# Reading a Helical Interface, One Replacement at a Time

An arginine on a target helix gives this site its character. A second arginine lies nearby, and leucine and alanine side chains share the same surface, so a binder here must cope with positive charge and nonpolar patches side by side. The target is the YCII-related domain-containing protein from Russulaceae, a family of fungi, and the sequence shown may be one domain of it.

Target sequence: MATTSTPNTKHTFAVWAPDYTDPEAAQRRLAIRAEHLEGIKRLVGEGFIKYGGPVADPESKILNGSLLVVEAESAAAARAVLEKDPYWANNVWDKENLEVRSIDVGVNVR

The binder is a minibinder of 80 residues, and it meets the target mainly through two helices.

Starting binder: SMTREEKVEVLKKASRYMISVLEERKRGEGNGPEGENAIREIKQLYPQKKEEFKKILRESPDEELKRLLREFIRLYKEVL

Predicted starting complex, target first:
């Protein structure tokens, strides 16, 4: 179904943002971390981000990406916001593998 | 490779994160997720750069960089 959003209609998207894995990636991530977190704080306050956190291997605990739940008018709009993040600009998030997928509102778990 | 200035900034930022975490531990306050994630990022960084850092300490004429590296290593051992 082709849909057009009204100007104020928001949809929810899951974002999978894996990190690059080259040997210099950890330095880039740490170097820009504060700037990223300030942007995240702003986007939470604006209502764009509903959940966000780092992704880690459950056994090694090595951080290797980010998972977000966001609200935007479209997947393209959500992606445009994410591409302004310092992690995108500084090659922390893998530009070839960032995914934005539409999701329905589910249940909250306890 | 990172420039000298980028290395200086990363070492300073990493050390500040570690100092903050150690002070929270001394007060009996748990680190929030932000602090624990920063420590995990630093624990990912150091093993990858350990040999480069050793070479800098042995051979570099850059006394400021070496001082920052020694402080970073000292804090790193304390947060382990």
């Amino acid at each position: 179904m082709a849909t057009t959003s009204t100007p104020n209609t928001k949809h929810t998207f899951a974002v999978w943002a894996p990190d690059y894995t080259d040997p210099e990636a950890a330095q880039r991530r740490l170097a820009i971390r504060a700037e990223h977190l300030e942007g995240i704080k702003r986007l939470v306050g604006e209502g764009f981000i509903k959940y966000g956190g780092p992704v880690a291997d459950p056994e090694s605990k090595i951080l290797n990406g980010s998972l977000l739940v966001v609200e935007a008018e479209s997947a393209a709009a959500a992606r445009a916001v994410l591409e302004k993040d310092p992690y995108w600009a500084n090659n922390v998030w893998d530009k070839e593998n960032l995914e934005v997928r539409s999701i329905d509102v589910g249940v909250n778990v306890r | 490779s990172m420039t000298r200035e980028e290395k200086v900034e990363v070492l300073k930022k990493a050390s500040r994160y570690m100092i903050s975490v150690l002070e929270e531990r001394k007060r009996g306050e748990g680190n929030g997720p932000e602090g624990e994630n920063a420590i995990r990022e630093i624990k990912q960084l150091y093993p990858q750069k350990k040999e480069e850092f050793k070479k800098i300490l042995r051979e570099s004429p850059d006394e400021e960089l070496k001082r920052l590296l020694r402080e970073f290593i000292r804090l790193y051992k304390e947060v382990l």

All structures and all effects on binding in these notes are computed by a model; none has been measured at the bench.

The arginine in question is Arg33 of the target, and its partner is Arg29. Around them lie target residues Ala26, Gln27, Leu30 and Ala31, with Pro23 and Glu24 at one edge and the loop residues Lys61, Ile62 and Leu63 at another. On the binder's first helix, Val10, Lys13 and Tyr17 face this surface, and Lys13 forms a salt bridge with target Glu35. On its second helix, Glu41 pairs with both arginines, while Arg40, Gln44, Leu45 and Lys49 cover the neighboring ground.

Each candidate below is compared with the incumbent, the best design so far. Try predicting each result from the chemistry before reading on.

## Gln48→Trp

Gln48 is on the binder's second helix, at the rim of the interface, where it makes only slight contact with target Pro23 and Ala26. The replacement puts a large aromatic ring in place of a modest polar side chain.

Computed binding goes down, and the starting design remains the incumbent. The model finds no dependable placement for this candidate, so there are no new contacts to interpret. The ring may simply be too bulky for this spot.

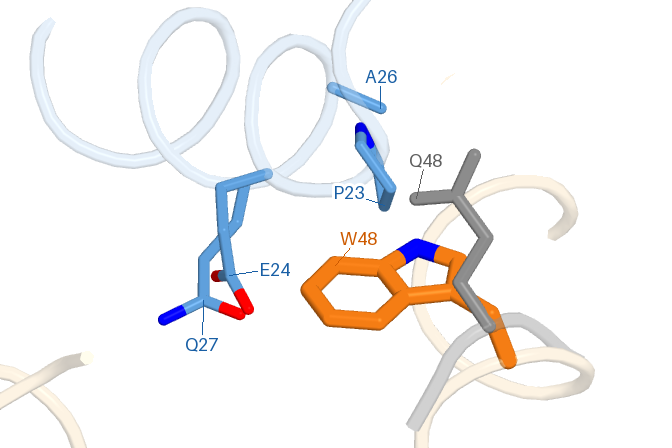
Close-up of Gln48→Trp, with the old side chain in gray, the new one in orange and target residues Pro23, Glu24, Ala26 and Gln27 in blue. In every panel, a dashed line is a polar contact in that particular model; some don't hold up in repeat predictions, and the text doesn't count them.

## Gln44→Glu

Gln44, also on the second helix, rests against target Ile62 and Leu63, and its side chain hydrogen-bonds to the backbone of Leu63. Glutamate is nearly the same size but brings a negative charge.

With this candidate, computed binding goes down; the incumbent is unchanged. The predicted complex is too uncertain to yield contacts. A likely reason is that a charge is poorly suited to the nonpolar side chains of Ile62 and Leu63, even with Lys61 close by.

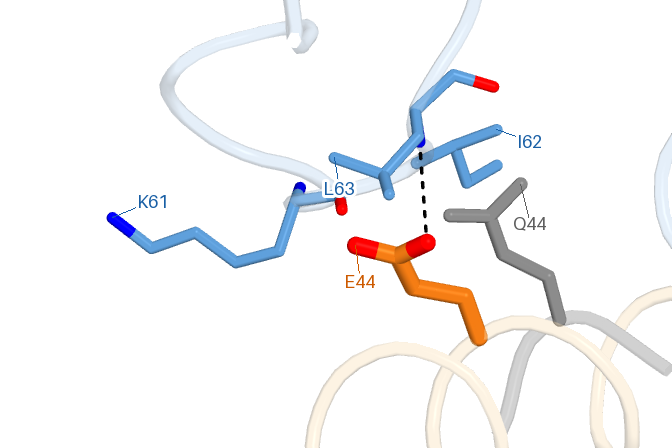
Close-up of Gln44→Glu, with target residues Lys61, Ile62 and Leu63.

## Ala38→Glu

Ala38 lies near the start of the second helix and just grazes target Arg33. Glutamate here adds both length and a negative charge beside a positive one.

Down goes computed binding, and the incumbent stays. Attraction between opposite charges would have suggested otherwise, but the model does not commit to an arrangement that shows such a pairing. The extra size at a position held by a very small residue is one possible cause.

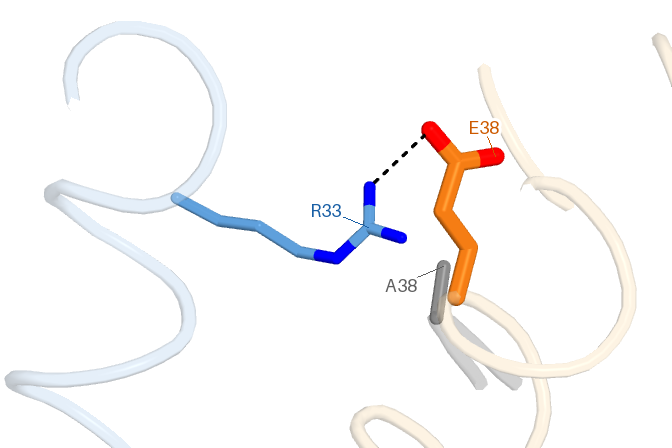
Close-up of Ala38→Glu, with target residue Arg33.

## Leu45→Phe

Leu45 sits in the middle of the second helix, against target Ala26 and Gln27. The replacement exchanges one nonpolar side chain for a larger, aromatic one.

Computed binding goes up, and this candidate becomes the incumbent. Phe45 now lies against Gln27 and Leu30 of the target. Elsewhere, Glu41 gains contact with Arg33, while Lys49 loses its packing against Gln27. The larger nonpolar surface probably suits Leu30, though the shifts nearby may contribute.

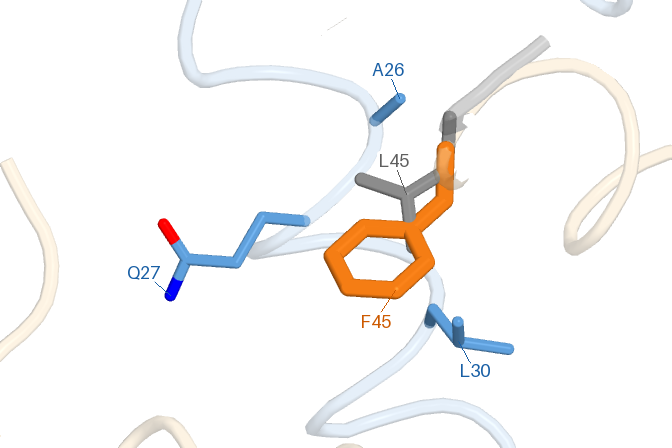
Close-up of Leu45→Phe, with target residues Ala26, Gln27 and Leu30.

## Ala38→Phe

The next candidate returns to Ala38, still only brushing Arg33 of the target. This time the newcomer is a large, uncharged ring.

Computed binding goes down, so the incumbent, with Phe45, is kept. The model again offers no trustworthy pose. Glutamate and phenylalanine differ in charge and polarity, but both are much larger than alanine, so size is the explanation that fits both results.

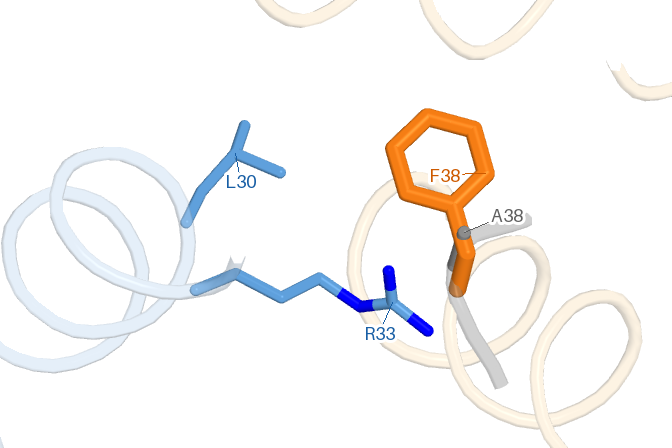
Close-up of Ala38→Phe, with target residues Leu30 and Arg33.

## Tyr17→Phe

Tyr17 is on the first helix, where its ring lies against target Leu30 and Arg33. Phenylalanine keeps the ring and removes only the hydroxyl group.

For so small a change, the effect is clear: computed binding goes down, and the incumbent holds. No reliable set of contacts emerges for Phe17. The lost hydroxyl is the only chemical difference, which suggests that its polarity is useful next to Arg33.

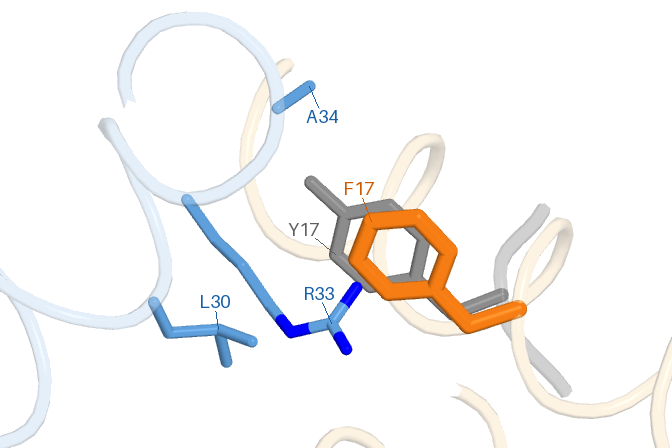
Close-up of Tyr17→Phe, with target residues Leu30, Arg33 and Ala34.

## Arg40→Leu

Arg40, on the second helix, packs against target Leu63 in the incumbent. Leucine is shorter and has no charge.

Computed binding stays about level, and the incumbent is retained. Leu40 makes only a light contact with Leu63. The positive charge therefore seems to matter little here, perhaps because the neighbor it touches is nonpolar.

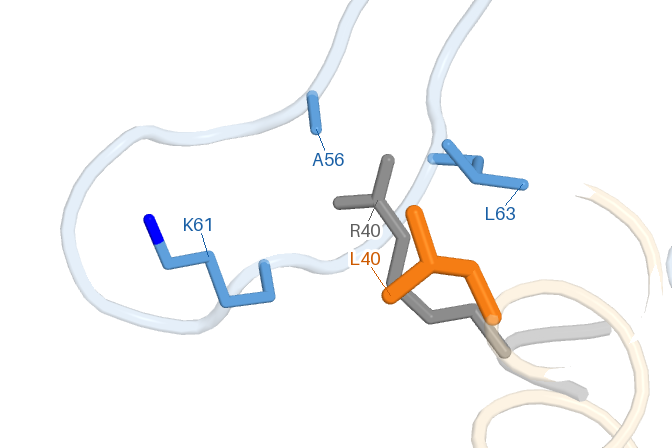
Close-up of Arg40→Leu, with target residues Ala56, Lys61 and Leu63.

## Arg40→Gly

At the same position, and from the same contact with target Leu63, this candidate removes the side chain altogether.

Computed binding goes down sharply, leaving the incumbent in place. The prediction is too unsure to supply contacts. Since glycine has no side chain to set against Leu63, the loss of nonpolar surface is a reasonable suspect.

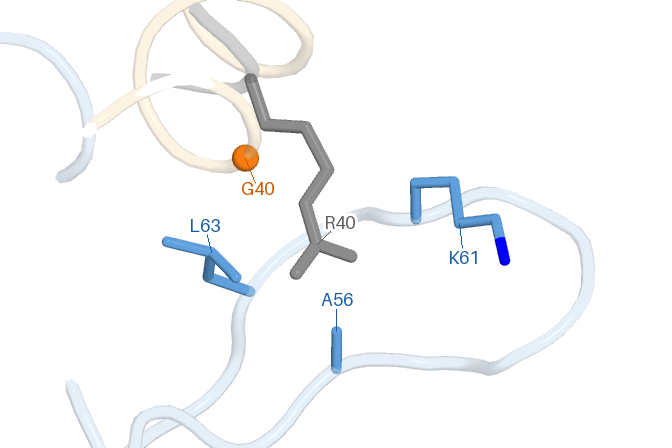
Close-up of Arg40→Gly, with target residues Ala56, Lys61 and Leu63.

## Phe45→Lys

Phe45, carried in the incumbent, covers Gln27 and Leu30 of the target. Lysine has a long side chain too, but one that ends in a positive charge.

The result is a large change: computed binding goes far down, and Phe45 stays. The model cannot settle on how this candidate would sit. A charged group is a poor match for Leu30, and the target's arginines nearby would add no welcome for a positive one.

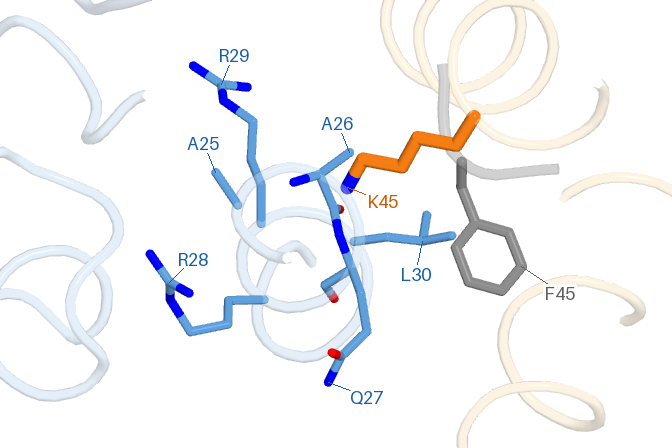
Close-up of Phe45→Lys, the variant laid onto the earlier design's pose, with target residues Ala25, Ala26, Gln27, Arg28, Arg29 and Leu30.

## Glu41→Tyr

Glu41 on the second helix forms salt bridges with target Arg29 and Arg33 and also packs against Leu63. Tyrosine replaces the negative charge with a bulky ring.

Computed binding goes down by a wide margin; the incumbent is untouched. No believable interface is returned for Tyr41. The ring's size is a plausible obstacle, but the missing contacts leave the cause open.

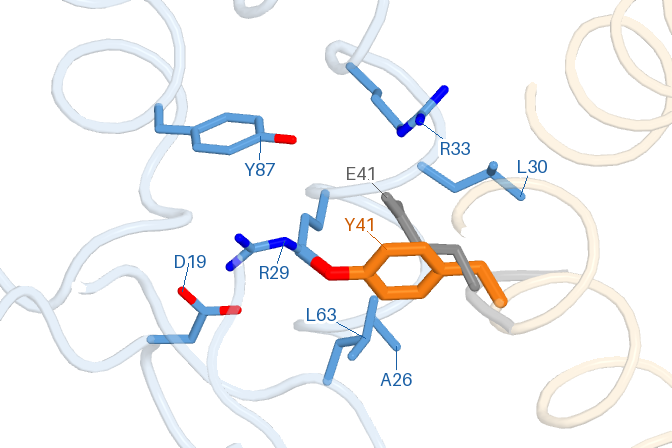
Close-up of Glu41→Tyr, with target residues Asp19, Ala26, Arg29, Leu30, Arg33, Leu63 and Tyr87.

## Phe45→Asn

Phe45 is tested again in its place against target Gln27 and Leu30. Asparagine is small and polar, with no charge.

Once more computed binding goes far down, and the incumbent keeps its phenylalanine. The model's placement is not firm enough to read. Both lysine and asparagine are polar, so the common thread appears to be the loss of a nonpolar side chain beside Leu30.

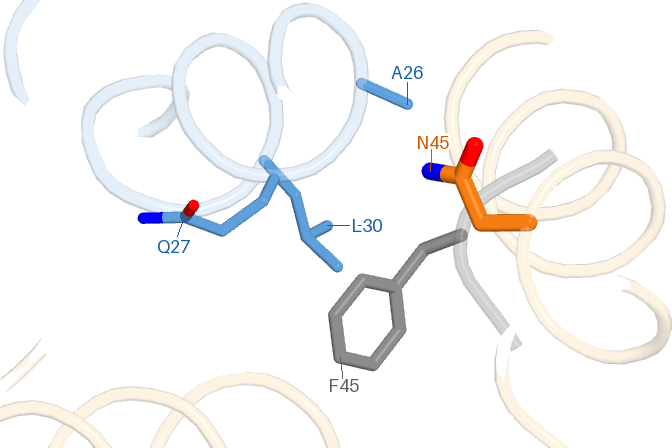
Close-up of Phe45→Asn, the variant laid onto the earlier design's pose, with target residues Ala26, Gln27 and Leu30.

## Arg40→Phe

Arg40 still packs against target Leu63. Phenylalanine offers a nonpolar side chain like leucine's, but a larger and more rigid one.

Computed binding goes down steeply, and Arg40 remains in the incumbent. The interface cannot be predicted with assurance. As leucine holds level at this position, lack of charge is not a convincing explanation; the bulk of the ring is a better guess.

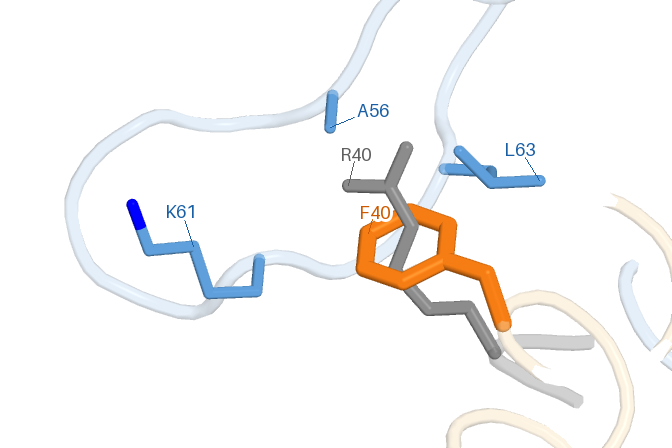
Close-up of Arg40→Phe, with target residues Ala56, Lys61 and Leu63.

## Gln48→Arg

Gln48 reappears at its rim position, lightly touching target Pro23 and Ala26. Arginine is longer and positively charged.

Computed binding goes up by a large step, and this candidate becomes the incumbent, now with both Phe45 and Arg48. The new side chain packs against Ile62. On the first helix, Val10 moves from Leu30 and Ala31 to Gln27 and Arg28, Ala14 picks up Gln27, and Met2 lets Gln27 go. The longer side chain may help by reaching Ile62, but that one contact hardly accounts for so large a gain.

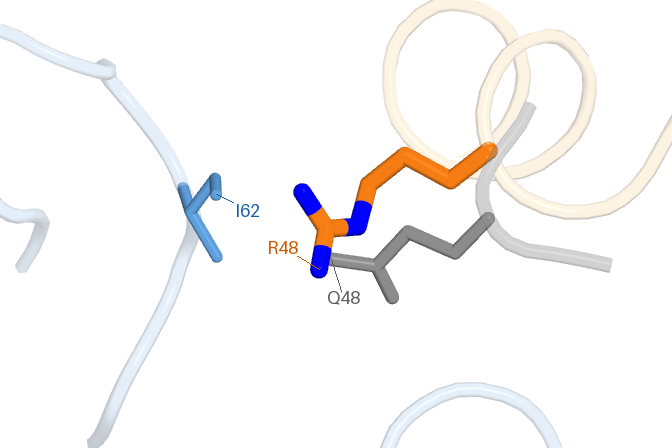
Close-up of Gln48→Arg, the old binder laid onto the new pose, with target residue Ile62.

## Lys49→Val

Lys49, near the middle of the second helix, hydrogen-bonds through its side chain to the backbone of target Pro23 and to Gln27. Valine is shorter and nonpolar.

Computed binding goes far down, and the incumbent keeps Lys49. The model gives no secure pose. Valine's side chain cannot form hydrogen bonds, so the loss of both is the likely cost.

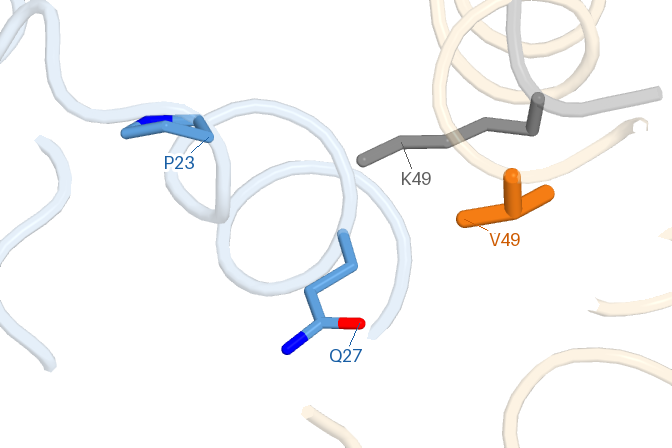
Close-up of Lys49→Val, with target residues Pro23 and Gln27.

## Glu41→Gln

Glu41 now packs against target Arg29, Leu30 and Leu63 while keeping its salt bridges to Arg29 and Arg33. Glutamine has almost the same size and remains polar, but it is neutral.

Computed binding barely moves, and the incumbent stays. Gln41 still packs against Leu30 and Leu63, though both salt bridges are gone. Meanwhile, binder Asn37 gains a hydrogen bond to Arg33, and Gln44 gains contact with Lys61. These new contacts may offset the lost charge pairing.

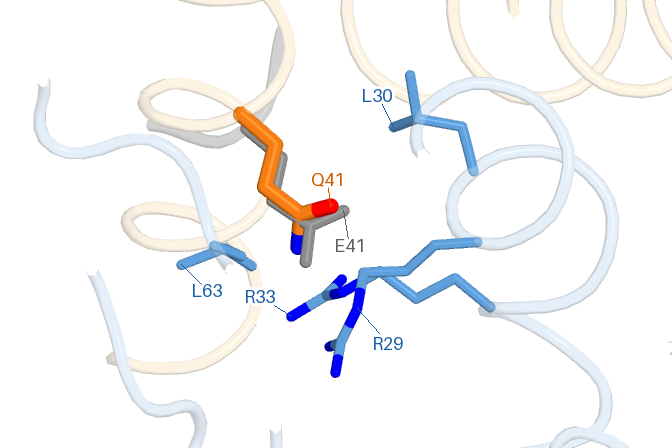
Close-up of Glu41→Gln, with target residues Arg29, Leu30, Arg33 and Leu63.

## Val10→Ile

Val10 is on the first helix, against target Gln27 and Arg28. Isoleucine is slightly larger and equally nonpolar.

Computed binding is essentially flat, so Val10 is kept. Ile10 touches the same two residues. The likely reading is that such similar side chains do the same job here.

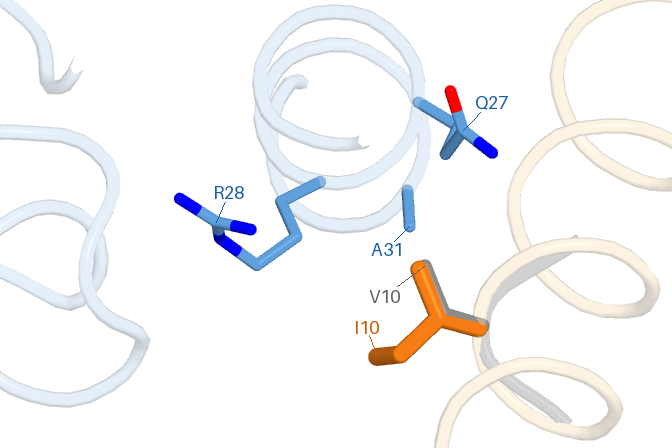
Close-up of Val10→Ile, with target residues Gln27, Arg28 and Ala31.

## Gln44→Pro

In the incumbent, the side chain of Gln44 hydrogen-bonds to the backbone of target Lys61 and packs against Ile62. Proline cannot make that side-chain bond, and it goes into a helix, where it is often disruptive.

Computed binding goes up, and the incumbent now carries Pro44 along with Phe45 and Arg48. Pro44 packs against Lys61 and Ile62. Its nonpolar surface probably suits Ile62 well enough to make up for the lost hydrogen bond.

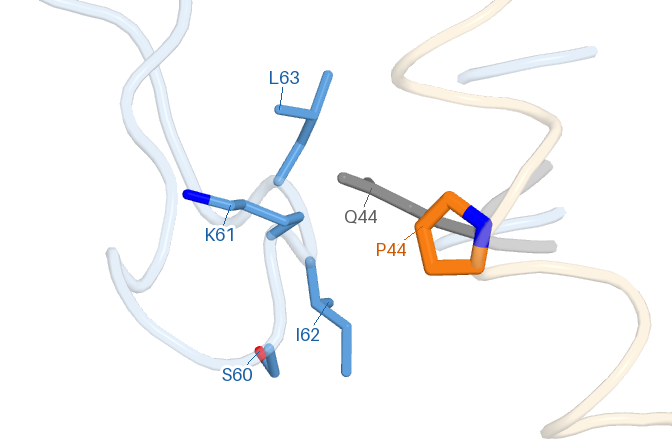
Close-up of Gln44→Pro, with target residues Ser60, Lys61, Ile62 and Leu63.

## Lys49→Leu

Lys49 retains its side-chain hydrogen bonds to the backbone of target Pro23 and to Gln27. Leucine is longer than valine but just as nonpolar.

Computed binding goes down heavily, and Lys49 stays in the incumbent. Leu49 has only a faint contact with Gln27, and Ala14 loses its packing there. Binder Glu52 is no longer close to the like-charged Glu24, yet this relief does not rescue the candidate. As with valine, the missing hydrogen bonds are the likely problem.

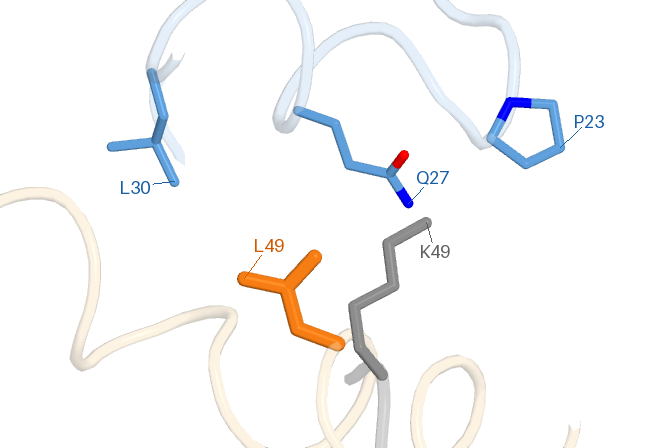
Close-up of Lys49→Leu, with target residues Pro23, Gln27 and Leu30.

## Lys13→Pro

Lys13, on the first helix, packs against target Ala31 and forms a salt bridge with Glu35. Proline is compact and uncharged.

Computed binding goes down by a large amount, and the incumbent survives. Pro13 still touches Ala31, but the bridge to Glu35 is lost. Lys7 gains a salt bridge with Glu24, whereas Lys49 gives up its hydrogen bond to Gln27. The lost charge opposite Glu35 is a likely contributor.

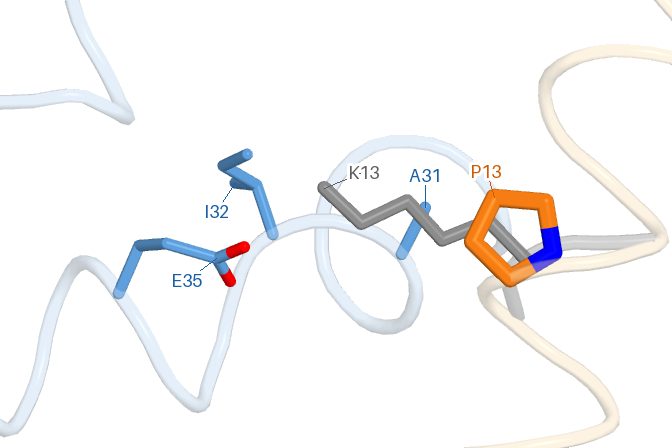
Close-up of Lys13→Pro, with target residues Ala31, Ile32 and Glu35.

## The best design

The overall best carries three replacements relative to the start: Gln44→Pro, Leu45→Phe and Gln48→Arg. Its computed binding is far above that of the starting design, and its predicted interface is a confident one.

Final binder: SMTREEKVEVLKKASRYMISVLEERKRGEGNGPEGENAIREIKPFYPRKKEEFKKILRESPDEELKRLLREFIRLYKEVL

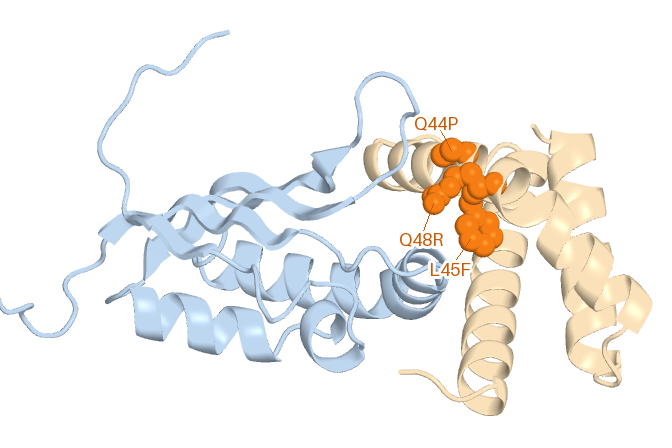
The whole final complex, with the target in pale blue, the binder in pale orange and the side chains that differ from the start shown as orange spheres.

## What this target wants from a binder

The predictions favor a nonpolar, preferably aromatic side chain at binder position 45, over target Ala26, Gln27 and Leu30. Phenylalanine does better than leucine, and the polar choices, lysine and asparagine, do far worse. Position 17 favors tyrosine: it keeps a ring against Leu30 and Arg33, and in the final model it also hydrogen-bonds to Arg33. Removing its hydroxyl is costly.

At position 49, the predictions favor lysine, which hydrogen-bonds to Gln27 and the backbone of Pro23; nonpolar valine and leucine both fail badly. Lysine is also favored at position 13, opposite Glu35, though proline is the only alternative tested there.

Near the target's loop, position 48 favors arginine, which reaches Ile62, over glutamine or tryptophan. Contacts on the first helix shift at the same time, so the reason for its large benefit remains uncertain. Position 44 favors proline against Lys61 and Ile62, while glutamate does worse than glutamine. Proline's success there is no license to use it elsewhere, as position 13 shows.

Other positions set limits. Position 38 seems to want a small residue, since both larger ones lower computed binding. Position 40 accepts arginine or leucine, but not glycine or phenylalanine, which suggests a side chain of some length without a bulky ring. At position 41, glutamate pairs with Arg29 and Arg33, yet neutral glutamine does about as well; tyrosine is the one to avoid. Valine and isoleucine are interchangeable at position 10.

One loose end remains in the final model: binder Glu52 lies close to target Glu24, two like charges that would be expected to repel. No replacement at position 52 has been tried, so whether changing it would help is an open question.